A binder for this DUF2591 domain-containing protein, from an unclassified Pseudomonas, faced a mixed chemical problem. The site spread across beta strands and neighbouring loops, where greasy side chains that favor burial lay beside charged and polar groups that need water or a bonding partner.

Target sequence: MKTVRTAELIGAALDWAVGIAVGEHITRIVGDHPHVLINGQIAGRYLPSTDWSQGGPLIEKCMVRTQYAADTEKRADAGCLAQVWRPYAMAHGDTLLIAACRAIVAANLGDEVQIPAELLP

Starting minibinder, 63 residues: MTRKEELVEAIKKYLKENGISLEDWLNVSFDLHGFLVDEFGVYDAIYSAKVIKKAVEELKEEQ

In silico complex, binder last:
Amino acid sequence: MKTVRTAELIGAALDWAVGIAVGEHITRIVGDHPHVLINGQIAGRYLPSTDWSQGGPLIEKCMVRTQYAADTEKRADAGCLAQVWRPYAMAHGDTLLIAACRAIVAANLGDEVQIPAELLP
Amino acid sequence: MTRKEELVEAIKKYLKENGISLEDWLNVSFDLHGFLVDEFGVYDAIYSAKVIKKAVEELKEEQ
């Protein structure tokens, strides 16, 4: 396990943290990525931060408010914002899914999370 | 005054000057983050949220 800042979570580490945060799916790490277990069987990669068919339902379930943060002259790093309400958290990401997933993780697991080392470069 | 204390006070001032109800702060939280980005260069939204929450809590205790 390594401590990672939630604001920096990406890829497999972010996807794994989302699984822990929401607890809706039982996941297992296979190779370098979390996979969904259905009835104890590996059913496919858990990809909430990049696959809209997986991330979209989470946005709805967690009542995530999102917006694009572009359009200020002063911002060189324009991207997406997301917030959740219970408890309150906000996060930024390059995509709506990344921002939403980071906000969900921040709300449930805090600003730093323990990530299995095999999910990190 | 620490940087965090400066930011908290700035959010409190912003809320008061704009007449934003403490029951409605969640509806404007993206705007509050934008204020911190624009005026203080705070781009980390996770950190902004902690500052905003602290400012709102302090204002509620003062009422």

All structures and binding outcomes here were computed, not measured. Each candidate was made from the running best and compared with it, beginning with the starting design.

## Candidate 1: positions 38 and 46

The replacements were D to E at position 38 and I to V at position 46. Binder D38, in helix 2, grazed target K74. Binder I46, in helix 3, nestled among target T6, A7, A91, A106 and D111 and shared a backbone hydrogen bond with target M90.

With these introduced, binding was predicted to weaken. No reliable bound structure emerged, but the shorter valine may have left the space around position 46 underfilled.

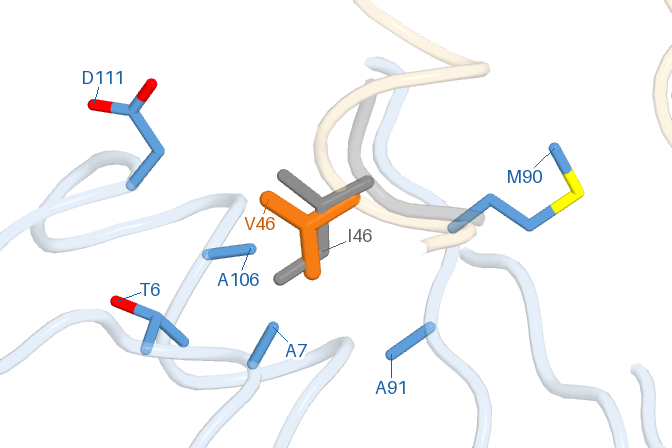
I to V at position 46, with the old side chain gray, the new one orange, and target residues including T6, A7 and A91 blue. These views use one predicted model apiece and draw its polar contacts as dashes; the description keeps to bonds found in a majority of the models.

## Candidate 2: positions 25 and 33

This candidate combined W to F at position 25 with H to G at position 33, both in helix 2. The tryptophan had rested on target Y88, and the histidine on target L81 and M90.

Introducing the pair lowered predicted affinity. The complex could not be placed with confidence. Both replacements removed contact surface, and glycine may also have loosened the helix.

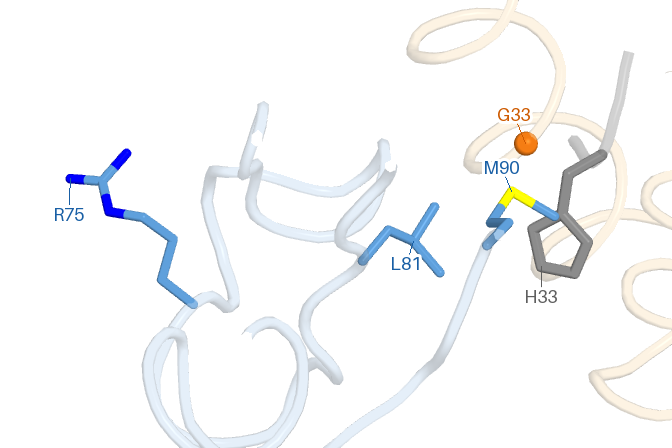
H to G at position 33, near target R75, L81 and M90.

## Candidate 3: positions 26 and 27

Next came L to F at position 26 and N to D at position 27. The leucine had leaned on target W85 and Y88, with backbone hydrogen bonds to target R65 and Q83. The asparagine's backbone also bonded to R65.

Predicted binding was improved, and this became the running best. Binder F26 contacted target R65, Q83, V84, W85 and Y88, while binder D27 formed a salt bridge with R65. Elsewhere, binder W25 reached target W85, and binder D44 lost its salt bridge to target R5. Either the broader ring or the new charge pair could have supplied the gain.

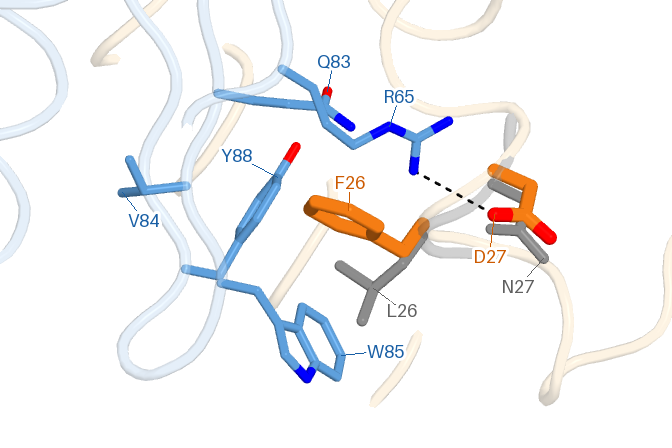
L to F at position 26 and N to D at position 27, beside target R65, Q83, W85 and Y88.

## Candidate 4: positions 27 and 30

D to Q at position 27 accompanied F to R at position 30. The aspartate had paired with target R65. Binder F30, in helix 2, had lain across target R65, T66, Q67, L81, A82, Q83 and M90.

Swapping these in left a far weaker predicted binder, with no dependable pose. Glutamine gave up the negative charge, and arginine probably brought an unwelcome positive one close to target R65.

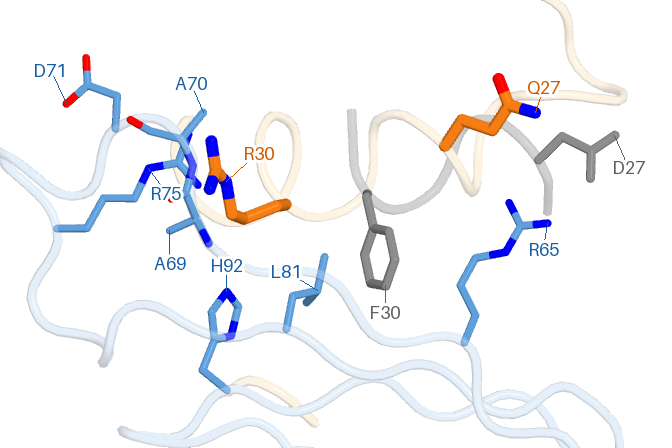
F to R at position 30 and D to Q at position 27, with target R65, R75, L81 and H92.

## Candidate 5: positions 38 and 44

The replacements were D to Q at position 38 and D to S at position 44, in a binder loop. The first aspartate had brushed target R75, and the second target A7 and H92.

Together they sharply weakened computed binding and left the bound arrangement uncertain. Such light contacts did not explain so large a loss, though removing negative charge near a site rich in arginine may have mattered.

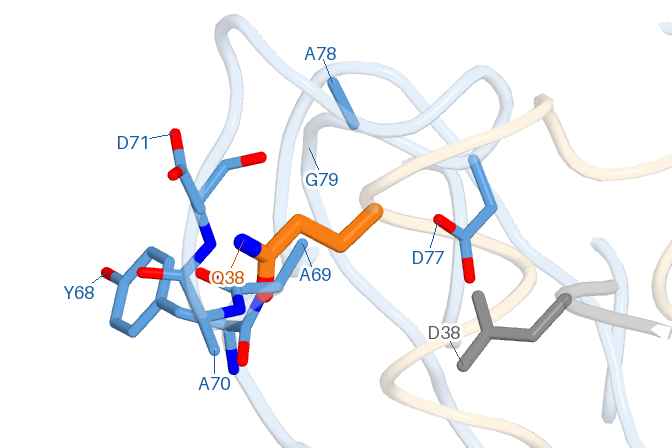
D to Q at position 38, overlaid on the earlier pose, with target A69, D71, D77 and A78.

## Candidate 6: positions 26 and 30

F to V at position 26 was paired with F to L at position 30. The first ring had covered the patch around target W85 and Y88, and the second the strands bearing target Q67, L81 and M90.

The model indicated a much weaker interface and offered no trustworthy pose. Both new residues were still hydrophobic, which suggested that shape and reach mattered beyond greasiness alone.

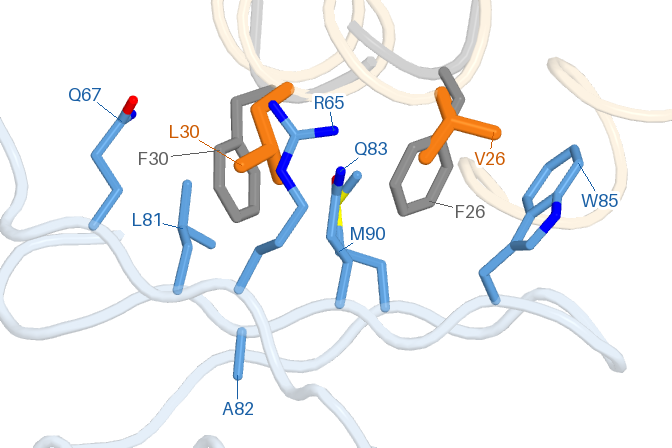
F to L at position 30 and F to V at position 26, overlaid on the earlier pose, with target R65, L81, Q83 and W85.

## Candidate 7: positions 30 and 49

This candidate carried F to S at position 30 and A to V at position 49. The phenylalanine had spanned the target's strands, while the alanine, in helix 3, sat against target Y88, A89 and M90.

Once both were introduced, binding was expected to weaken greatly. No convincing complex resulted. Serine probably left the ring's footprint bare, and branched valine may have crowded a close approach.

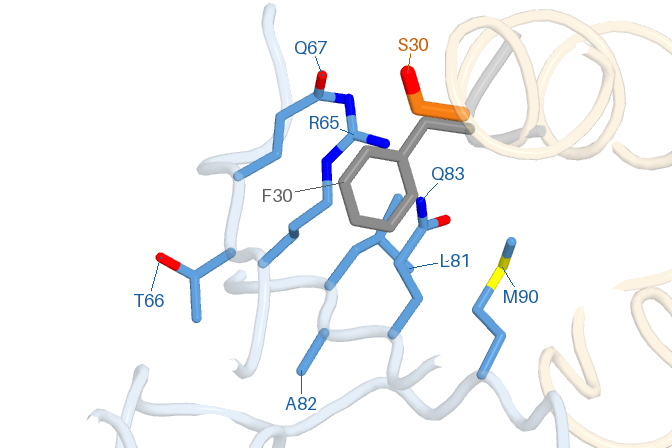
F to S at position 30, overlaid on the earlier pose, with target R65, Q67, L81 and M90.

## Candidate 8: positions 29 and 46

S to K at position 29 came with I to S at position 46. Binder S29 had hydrogen-bonded to target Q83 and touched target Y88. The isoleucine had filled the space by target T6, A7 and A106.

Introducing them cut predicted affinity steeply, and the new contacts could not be established. Lysine may have been too long for the serine's niche, while serine at 46 likely sacrificed nonpolar burial.

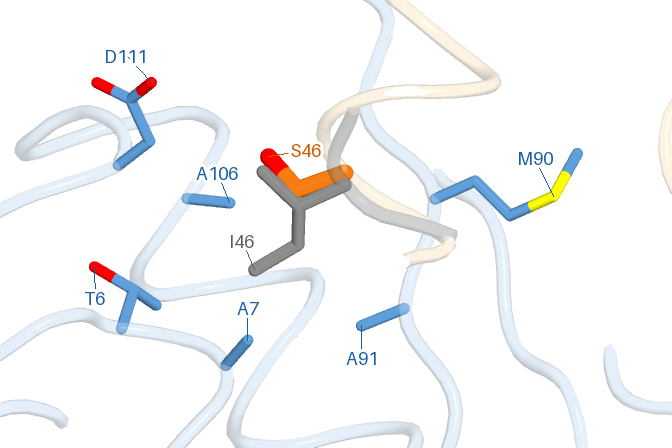
I to S at position 46, overlaid on the earlier pose, with target T6, A7, A91 and A106.

## Candidate 9: positions 26 and 45

The replacements were F to H at position 26 and A to M at position 45. The phenylalanine had lain against target W85 and its neighbours, and the alanine, in helix 3, against target M90 and A91.

Modelled binding was severely impaired, without a settled pose. Methionine may have lacked room against the strand, although its effect could not be separated from the histidine's.

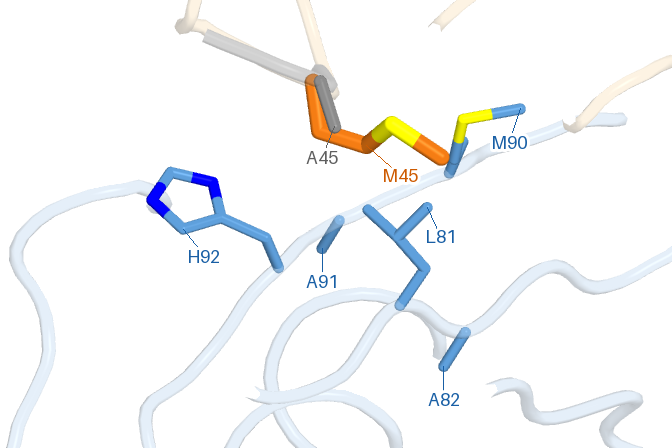
A to M at position 45, overlaid on the earlier pose, with target M90, A91 and H92.

## Candidate 10: positions 4 and 34

K to E at position 4 was combined with G to W at position 34. The lysine, in helix 1, had no lasting target contact, and the glycine, in helix 2, only skimmed target R75.

Swapping these in gave a stronger predicted binder, which became the running best. Binder W34 hydrogen-bonded to target Q67 and settled against target A69, R75, A78, L81 and H92. Binder H33 gained packing and a hydrogen bond with target H92, and the backbone of binder D38 bonded to target K74. Since binder E4 made no steady contact, the indole's added surface was the likelier cause, though it was not tested alone.

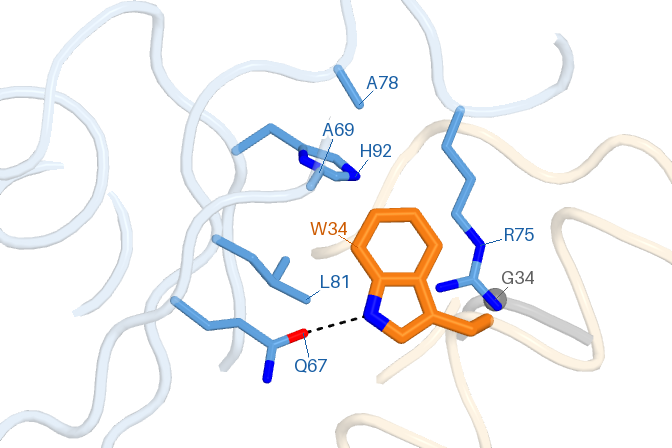
G to W at position 34, among target Q67, A69, R75, A78, L81 and H92.

## Candidate 11: position 49

The sole replacement was A to E at position 49, where the methyl group had met target Y88 and A89.

It greatly weakened predicted binding, and no reliable pose was found. The spot probably had neither room for a longer side chain nor a partner for its charge.

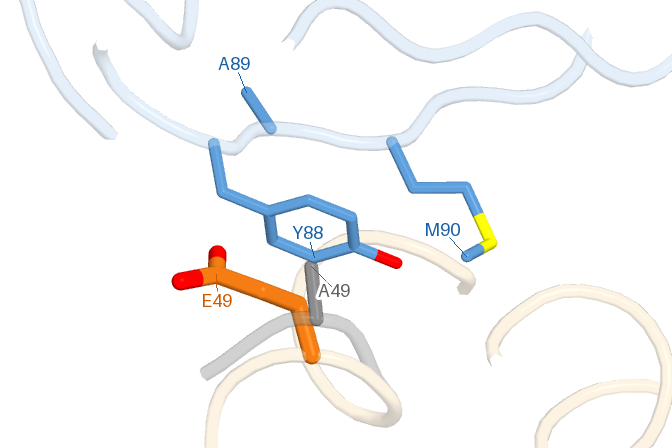
A to E at position 49, beside target Y88, A89 and M90.

## Candidate 12: position 26

This candidate changed F to Q at position 26. The ring had contacted target R65, Q83, V84, W85 and Y88.

The model reported a much stronger interface, making this the running best. Binder Q26 still lay against target W85 and Y88, but also hydrogen-bonded to the W85 backbone, while its own backbone bonded to target Q83. Glutamine's amide apparently satisfied a polar group that leucine, phenylalanine and valine could not, and histidine may have lacked the geometry.

Other contacts shifted too. Binder S29 gained a hydrogen bond to target Y88, and binder D27 traded its salt bridge with target R65 for a backbone bond. At target K74, binder D38 made the opposite trade and binder Y43 lost a hydrogen bond.

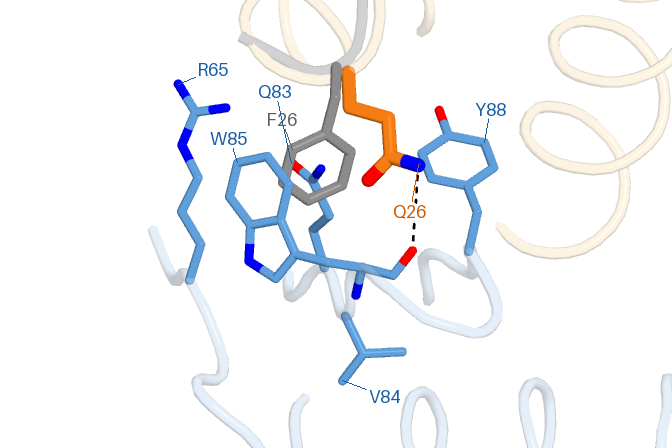
F to Q at position 26, with target R65, Q83, V84, W85 and Y88.

## Candidate 13: positions 33 and 49

H to F at position 33 accompanied A to L at position 49. The histidine had touched target L81, M90 and H92, hydrogen-bonding to the last. The alanine had abutted target Y88, A89 and M90.

With both introduced, binding was predicted to fall sharply, and the pose was unresolved. Phenylalanine could not keep the hydrogen bond, and leucine may have overfilled position 49, as suspected for valine and glutamate.

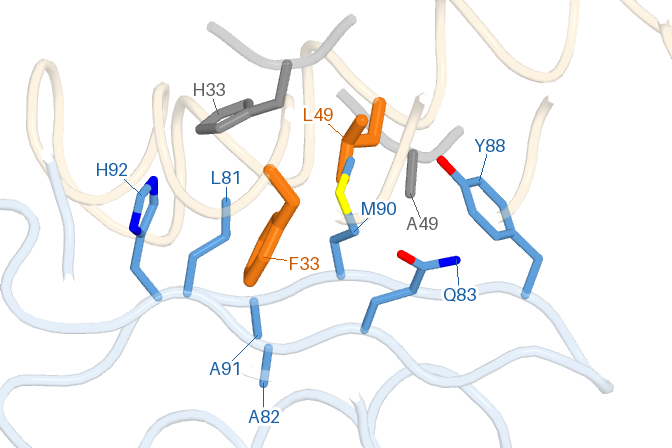
H to F at position 33 and A to L at position 49, overlaid on the earlier pose, with target L81, Y88, M90 and H92.

## Candidate 14: positions 26 and 30

The replacements were Q to V at position 26 and F to Y at position 30. The glutamine had bonded to target Q83 and W85, and the phenylalanine had stretched from target R65 to M90.

Introducing them lowered computed affinity by a wide margin. Binder V26 touched target W85 and made a backbone bond to target R65, but lacked the glutamine's bonds. Binder Y30 bonded to the R65 backbone and lost target T66 and A82. Salt bridges appeared from binder D27 to target R65 and binder K50 to target D111, yet apparently could not offset the lost bonds or altered ring packing.

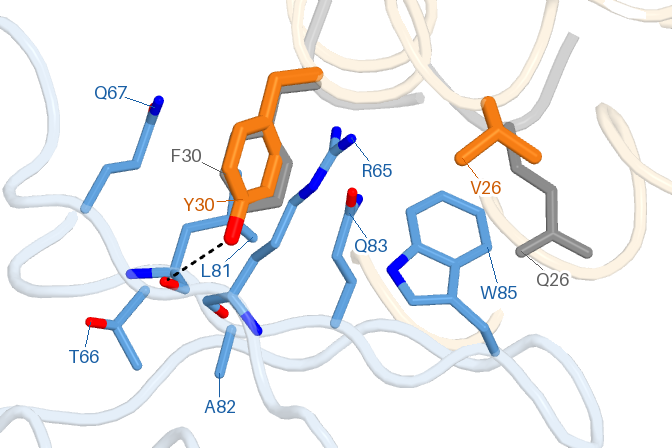
F to Y at position 30 and Q to V at position 26, with target R65, Q67, Q83 and W85.

## Candidate 15: positions 29 and 30

S to N at position 29 was paired with F to V at position 30. The serine had hydrogen-bonded to target Q83 and Y88, beside the phenylalanine's broad footprint on the strands.

Predicted binding was heavily impaired. Binder N29 touched target Y88 without those bonds, and binder V30 reached only target L81 and Q83. Binder Q26 also lost its hydrogen bonds and binder W25 left target Y88, suggesting that a local misfit had spread along the helix.

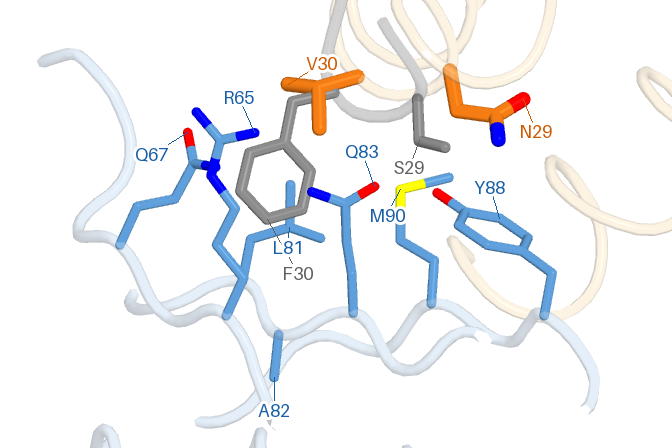
F to V at position 30 and S to N at position 29, with target L81, Q83, Y88 and M90.

## Candidate 16: positions 27 and 52

This candidate combined D to N at position 27 with I to A at position 52. The aspartate's backbone had bonded to target R65, and the isoleucine, in helix 3, had leaned on target Y88.

The swaps left a much weaker binder in the prediction. Binder N27 kept the backbone bond, but binder A52 made no steady contact, and binder D38 lost its salt bridge to target K74. Less cover for Y88 and less attraction to R65 may both have contributed.

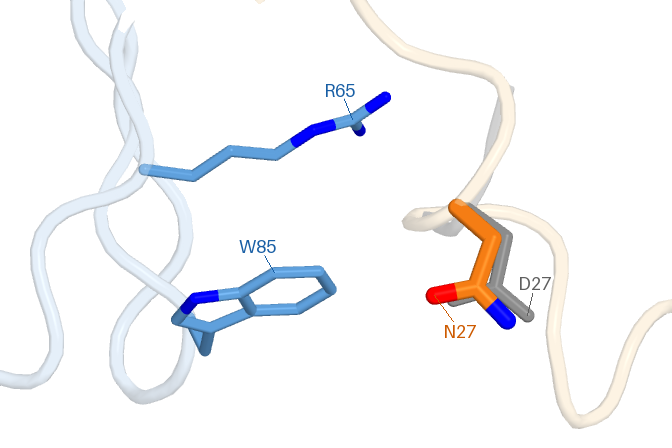
D to N at position 27, near target R65 and W85.

## Candidate 17: positions 34 and 45

W to D at position 34 came with A to S at position 45. The tryptophan had bonded to target Q67 and covered target A69, R75, L81 and H92. The alanine had met target M90, A91 and H92.

The pair weakened modelled binding. Binder D34 scarcely reached target L81, binder H33 lost target H92, and binder D38 lost its bridge to target K74. Binder S45 kept the alanine's contacts and added hydrogen bonds to the target backbone at A91 and H92, so the missing indole seemed the likelier cause.

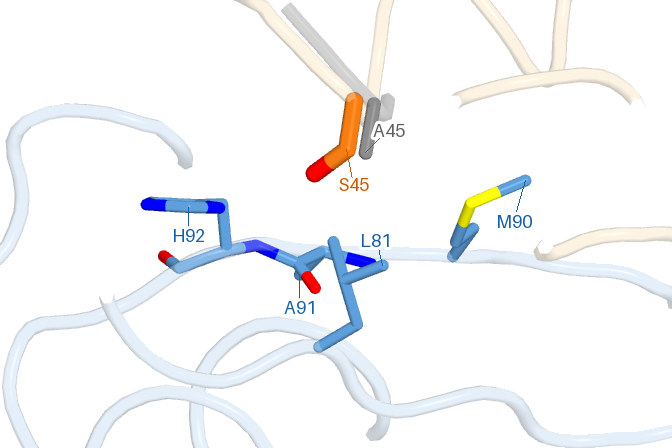
A to S at position 45, with target L81, M90, A91 and H92.

## Candidate 18: positions 43 and 45

The replacements were Y to M at position 43 and A to D at position 45. The loop tyrosine had lightly touched target K74 and H92, while the alanine sat against target M90, A91 and H92.

The model pointed to a far weaker interface, with no credible pose. Pressing a carboxylate against the strand was plausibly costly, though the loop replacement may have shared the blame.

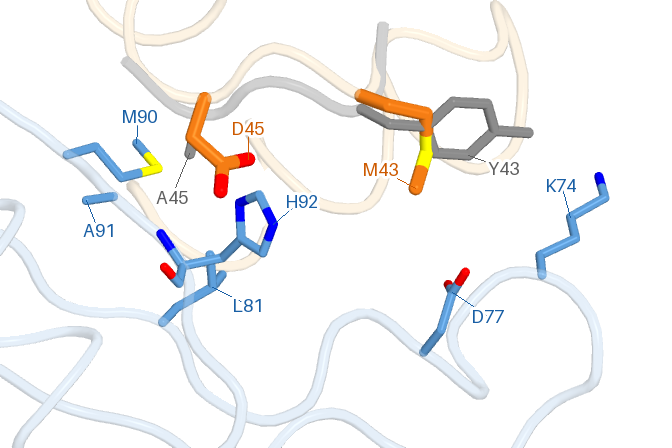
A to D at position 45 and Y to M at position 43, with target K74, M90, A91 and H92.

## The overall best and its lessons

Candidate 12 was the overall best, with a confidently modelled interface and far better predicted binding than the start. It carried K to E at position 4, L to Q at position 26, N to D at position 27 and G to W at position 34.

Final sequence: MTREEELVEAIKKYLKENGISLEDWQDVSFDLHWFLVDEFGVYDAIYSAKVIKKAVEELKEEQ

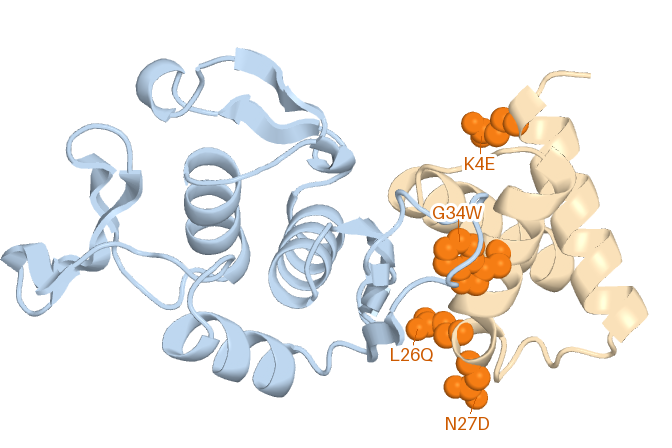
The whole final complex, with the target pale blue, the binder pale orange and side chains that differ from the start as orange spheres.

Along binder helix 2, the predictions favored aromatic surface interleaved with hydrogen bonding: phenylalanine at 30 across the strands, tryptophan at 34 near target Q67, and glutamine at 26 reaching the backbone of target W85. Of the gains, only the glutamine's was isolated. Supporting these were a small hydroxyl at 29, histidine at 33, and acidic residues at 27, 38 and 44 facing the target's basic side chains.

Along binder helix 3, they favored alanine at the close approaches, 45 and 49, and isoleucine at 46 and 52. They disfavored bulk or charge at those alanines, shorter side chains at the isoleucines, and every alternative tried at 30, although most of that evidence came from paired replacements.